Client: What is the target?

Consultant: It is lactate dehydrogenase from Actinomycetes, possibly a single domain. The site combines helical surface with neighbouring loops, mixing charged and hydrophobic side chains. All structures and binding effects here are inferred by computation, not observed.

Client: The target sequence is: MRHPKVTIVGAAGGVGSSLAHLLITAPDAYEIALIGRDTRSVACLLMDSESLAPLGRPPVVGHGDTGDFHDSDIIVITASVPLTAWAPRADSMSANAEVVHPYFREITKVSADWRGHVIVVTNPIDVLSGWLRRHTHFGRSRILGYSWNDSLRLRVAVARALGEDAADITAWVIGEHGDAFVPLFGHVLSKGRHVRVSARQRESVLAELRDFYTRWGRLGRARTTVWTTASGVARMIHDLTHGRSADWTASVALNGEYGLSDVNVGVPVTMDARGVLRVVEWGLDEAEHTALHQAASLVRQRVDGLGAL

The starting 66-residue minibinder is: LDTEGVKTFEYDDILYSYKKVKNVYIVWTDDEDDLMLGVRHEDGTLTVYDEDGDEVFTVPESALKR

Modelled complex:
């Protein structure tokens, strides 16, 4: 075993190609397998990357296919259809299930003793992560739905409301990545110390969170965020391959935590190179608990509607 | 993509594949990496949107009978 192997599905897309770039230029070395639908788009990325060799470490990056899954340390799923204002978002998300289906089928063939991780970035991440989990035999800690952006956006909004540096804020969003997110205002830290977020500040924060994609759309962009997502996934890959114990929010399969089982929703987790070490079970007020259970119910219903892999 | 339910149409001398999912269509060609999204209208035409959500073209219903 030389370098951690990262296989990227959707590698020529915005998130996939940005992630590949970040991994190629990272302080730690990775072996990278790029899976795209068109080998010429991948070949362009590979040709471009060769010019990086004089800057230091030659990139270890190549064409990938699903045969790379069995010896990957990380599999990242980013393949998706575009969004448009002319189609219901739910229909586009159903189309994404079709897009990832052949890759998920190949992942279900990976051995039960596999010690790698799947990071699901393709939306709807809670549903797709739960769908995959139902058909794999490796432990629940191996499948992670990337929902960290919700927590990052909460931290920025809280920092603004408090007049603090965003880097000093610790804050968490749980629940469904999308309509049923649940910000945990009772667990906000600034510089490591618990901070109360007033009712007025909470209202300001919630307004900012609700408006994010509206403001994004007004700038003429129909696609999801690229830089935040690629940067967050690259950091998650680092923590899973080289890192010490780190705290995240991610969509993972629950097994009794928060009174929920057999469903994937965003929850606070501790993770390191062994995967998810622990789901962190914080006390929830009645409204938060209800909202989390409603989110879980919706995710479970949607997974049930997808059928078998 | 699974080959079940995949159909084709031609536009500007390019052969596109498409597959219906709910009320939308996944649209692609083997010569491009990006997937596109199709929306079918009441008159039977299919409008195709690119990765940025911009309309690329529209084809008549007669092109879709394959």

How do they meet?

Consultant: The binder's strands lie against target V81, P82, W86 and the helix carrying D91, A95 and E98. An acidic binder loop meets target R37 and R40.

Client: What does E32D/L35Y do to this starting parent?

Consultant: It is expected to enhance affinity, and becomes the parent. Both replacements are in that loop. The shorter D32 keeps the backbone hydrogen bond to target R37, while Y35, like leucine, rests against target R37, V81 and V99. An aromatic ring may suit this mix of arginine and valines, but binder D2 also gains a hydrogen bond to target H101, so the cause is uncertain.

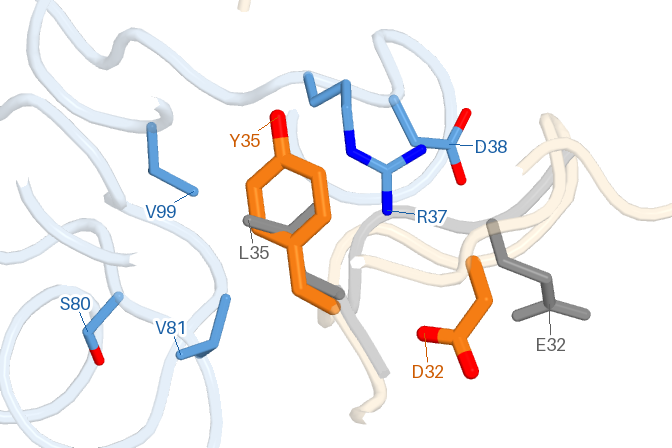
Binder L35Y and E32D near target R37, V81 and V99, with old side chains gray, new ones orange and target residues blue. Here and below, any dashes link polar atoms that lie close in one sampled model; the text follows the consensus of the predictions, so the two can differ.

Client: And D2N/Y35L?

Consultant: This variant is predicted to be deleterious, so the parent stays. Binder D2, though close to the like charge of target E98, bonds to target H101 and forms a salt bridge with R105. Uncharged asparagine holds no lasting contact. Leucine at 35 keeps tyrosine's partners, so the lost aspartate contacts are the more visible explanation, though the ring may matter too.

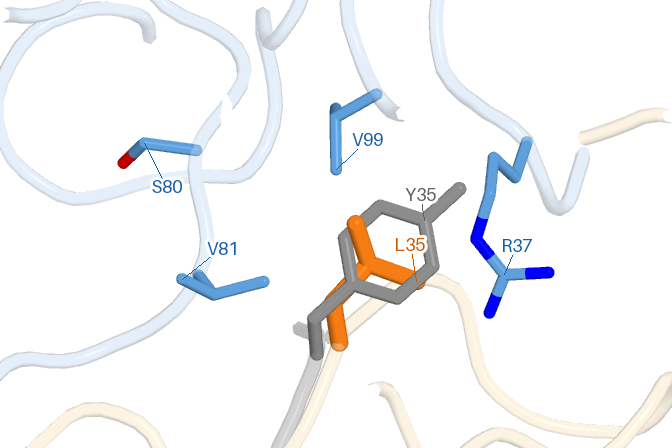
Binder Y35L beside target R37, V81 and V99.

Client: What about L1Q/D33P?

Consultant: Expect a large reduction in affinity. Polar Q1 gives up leucine's packing against target E98. In the acidic loop, P33 keeps a backbone hydrogen bond to target R37 but loses aspartate's bonds to the backbone of target R37 and D38. Proline may also constrain the loop unfavorably. Neither replacement is kept.

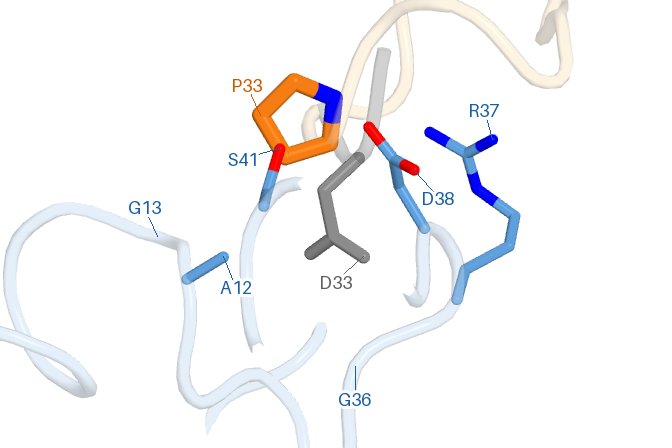
Binder D33P near target A12, R37, D38 and S41.

Client: How does I26Y/D32Q fare?

Consultant: It is predicted to be strongly deleterious and is dropped. No reliable binding arrangement emerges, so its contacts are unknown. In the parent, I26 on the third strand nestles against target V81, A95 and E98, and D32 bonds to target R37 through backbone. Tyrosine may be too bulky for the space isoleucine fills.

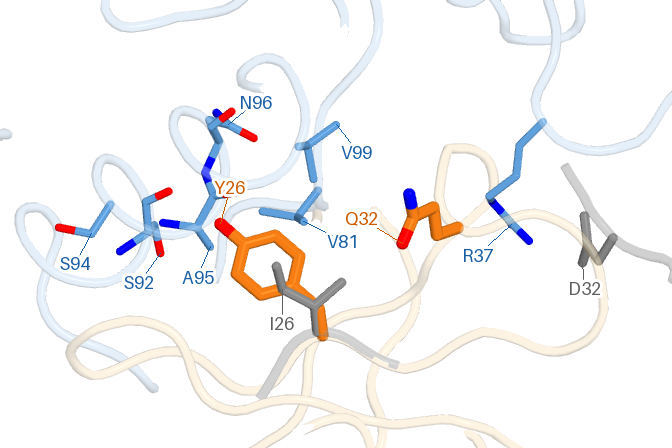
Binder I26Y and D32Q, overlaid on the parent's pose, with target R37, V81 and A95.

Client: What happens with D33S/V39K?

Consultant: Predicted affinity improves, making this the new parent. Serine only grazes the target, giving up aspartate's hydrogen bonds to target R37 and D38, so those are evidently dispensable. Removing a negative charge near target D38 might help. On the fourth strand, K39 lies against target W86 as valine did, and binder V24 and L37 now reach that ring too. Either replacement could be responsible.

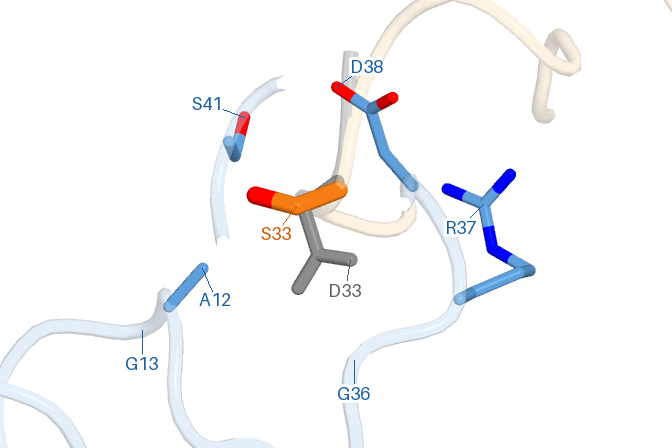
Binder D33S near target A12, R37, D38 and S41.

Client: And D31E/G38S?

Consultant: The pair is expected to reduce affinity and is set aside. Binder D31 forms a salt bridge with target R40, whereas the longer glutamate hardly reaches it, suggesting that geometry matters as well as charge. Binder position 38 only skims target W86 with either residue. Binder N23 also loses its backbone hydrogen bond to target D91.

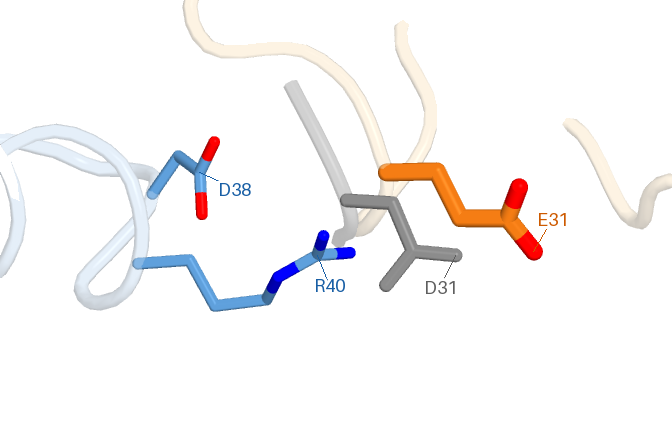
Binder D31E beside target D38 and R40.

Client: What comes of D32Q/D34N?

Consultant: The prediction is neutral, and the parent stands. Q32 preserves the backbone hydrogen bond to target R37, while N34 loses its own and merely brushes target A12, G13 and R37. That bond seems expendable. Glutamine's tolerance here also points toward I26Y as the earlier problem, although the parent was different.

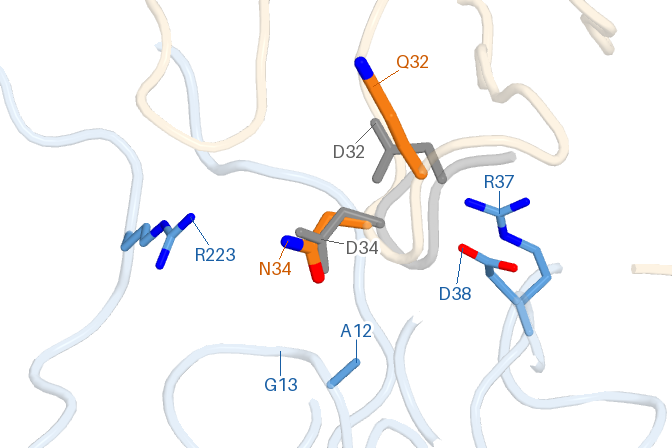
Binder D34N and D32Q near target A12, G13 and R37.

Client: What about K19E/D54E?

Consultant: Affinity is expected to fall, so it is not kept. On the second strand, binder K19 forms a salt bridge with target E98, and glutamate turns that attraction into a meeting of like charges. Binder E54 retains aspartate's loop salt bridge with target R221. The charge reversal is the likelier cause, though binder D32 and D34 also lose their bonds to target R37.

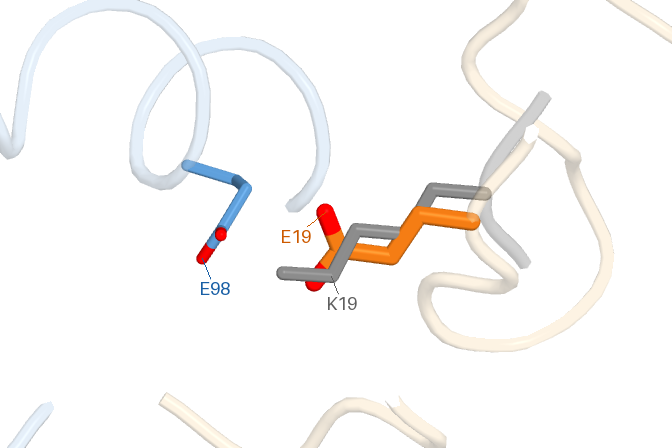
Binder K19E beside target E98.

Client: How about L37I/Y49V?

Consultant: That is predicted to be deleterious, leaving the parent in place. Binder I37 keeps leucine's contacts with target V81, P82 and W86, and adds T84. On the fifth strand, however, valine scarcely reaches the target W86 ring that Y49 leans on. Lost aromatic packing plausibly contributes, and binder K19 and I26 also stop packing against target E98.

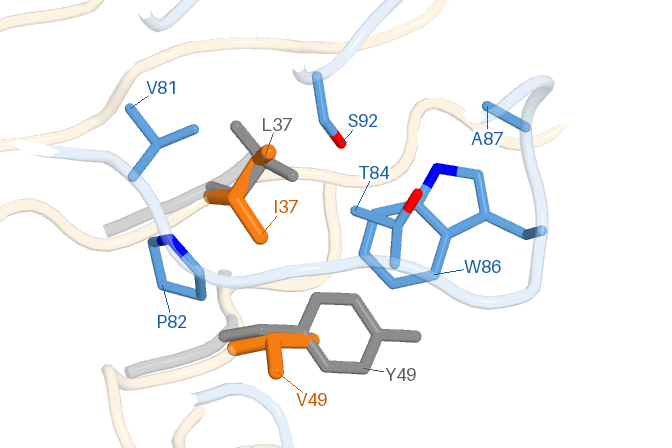
Binder L37I and Y49V near target V81, P82, T84 and W86.

Client: And D32N/S33T?

Consultant: Little change in affinity is expected, and the parent is retained. Binder positions 32 and 34 lose their backbone hydrogen bonds to target R37, but T33 gains one. The loop appears able to grip this arginine in different ways, perhaps explaining its tolerance of modest polar replacements.

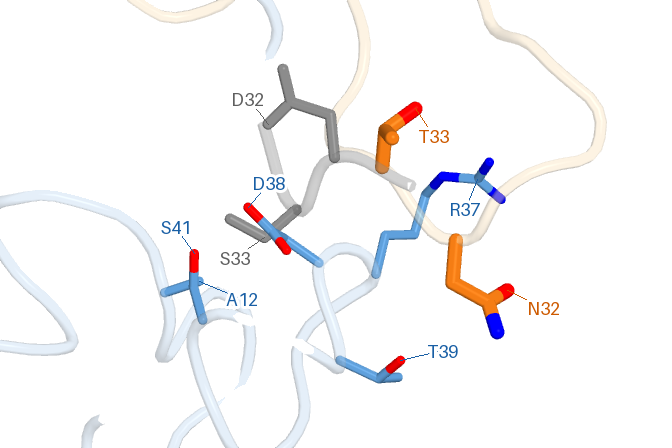
Binder S33T and D32N near target R37, D38 and T39.

Client: What does G38Y/K39Q give?

Consultant: A sharp drop in predicted affinity, so neither carries forward. Local contacts do not explain it: binder Y38 is as marginal to target W86 as glycine, and Q39 still lies against that ring. Binder K19 and I26 lose packing with target E98. Perhaps the fourth strand accommodates side chains poorly at 38, which would also fit the serine variant.

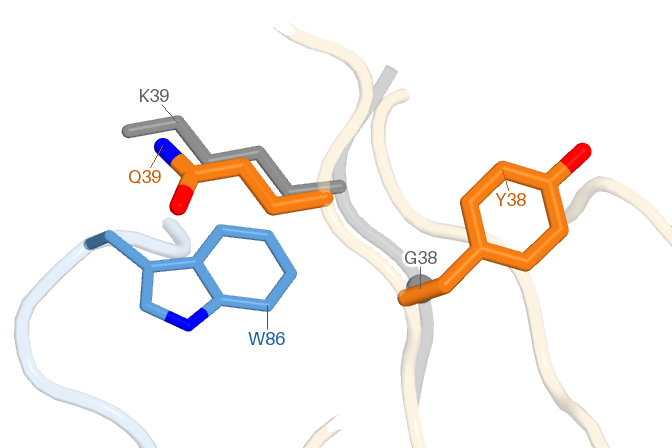
Binder K39Q and G38Y beside target W86.

Client: How does D34S/Y35R compare?

Consultant: It is expected to reduce affinity greatly and is discarded. Binder R35 still touches target V81 and V99 but loses target R37, and binder positions 29 and 34 lose their backbone bonds to that arginine. Since the bond at 34 was expendable before, the likelier problem is placing a positive charge among valines and near another arginine.

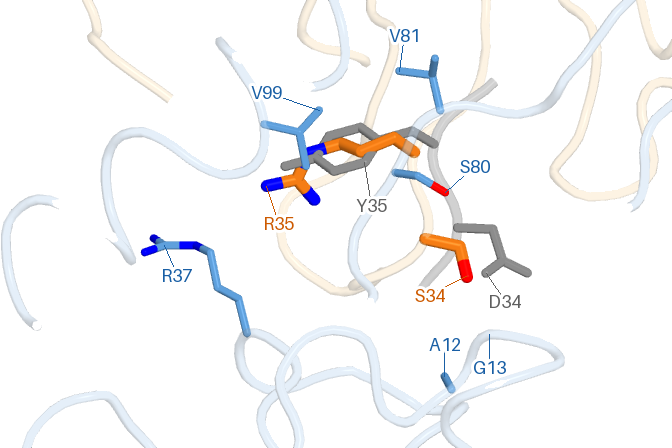
Binder Y35R and D34S near target R37, V81 and V99.

Client: What about V24Y/D31Y?

Consultant: The predicted effect is strongly deleterious, and the parent stays. On the third strand, Y24 keeps valine's contacts with target W86 and D91, adding S92, A95 and a hydrogen bond to the D91 backbone. Binder Y31 touches target R40 but cannot form a salt bridge. Both variants lacking that bridge fare worse, though the bulk of Y24 could also contribute.

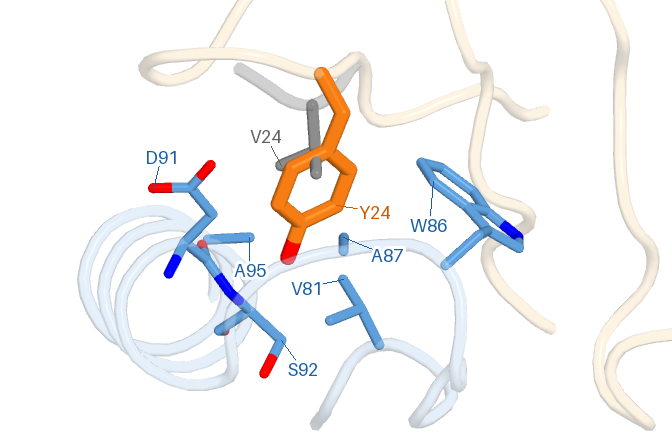
Binder V24Y among target W86, D91, S92 and A95.

Client: And K19D/D32Y?

Consultant: A large loss of affinity is predicted, with no dependable model of the complex, so this is not adopted. The parent's K19 pairs with target E98, which aspartate would probably repel, as with glutamate. Tyrosine at 32 might also crowd the loop where it bonds to target R37. The effects cannot be separated.

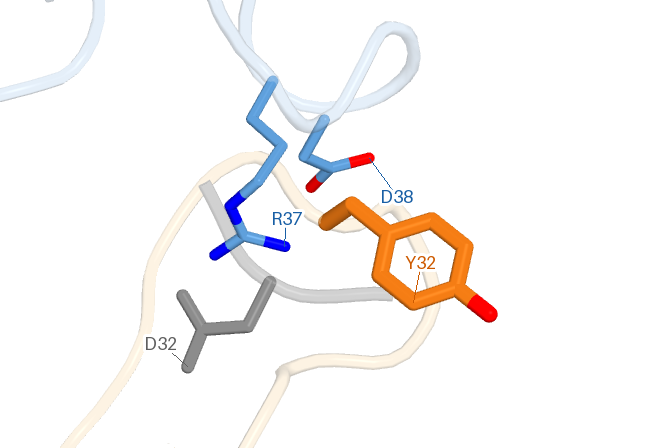
Binder D32Y, overlaid on the parent's pose, near target R37 and D38.

Client: Which design is best overall?

Consultant: The one carrying E32D/D33S/L35Y/V39K. Its predicted affinity is far better than the start's, and its interface is modelled with confidence.

Its sequence is: LDTEGVKTFEYDDILYSYKKVKNVYIVWTDDDSDYMLGKRHEDGTLTVYDEDGDEVFTVPESALKR

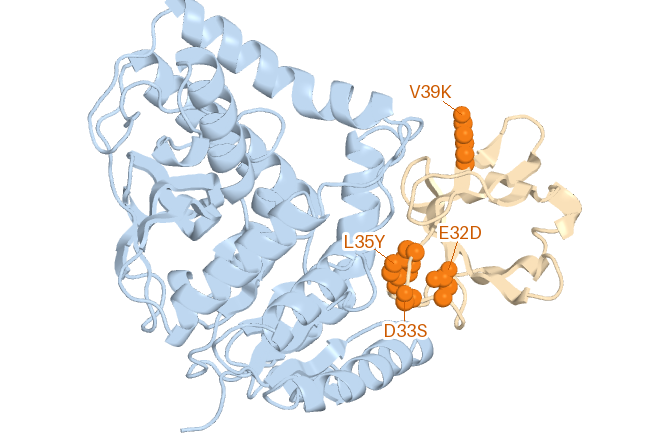
The final complex, with the target pale blue, the binder pale orange and side chains differing from the start as orange spheres.

Client: What does this target want from a binder?

Consultant: The predictions favor a hydrophobic centre with matched charges around it, though paired replacements leave individual contributions uncertain. Binder V21, V24, I26 and L37 supply compact nonpolar side chains against target V81, P82, W86 and the adjacent helix. Binder Y35 spans target R37, V81 and V99, while binder Y49 and K39 flank target W86.

Around these, the favored pairings are binder K19 with target E98, binder D31 with target R40, and binder D2 with target H101. Binder D52 and D54 offer acids to target R223 and R221, and binder N23 hydrogen-bonds to target D91. Binder positions 32 to 34 accept several polar residues, with the loop still bonding to target R37.

In the binder, the predictions argue against acids at 19, proline at 33, arginine at 35, tyrosine at 24, 26 or 32, a small residue at 49, and replacing D31 or G38.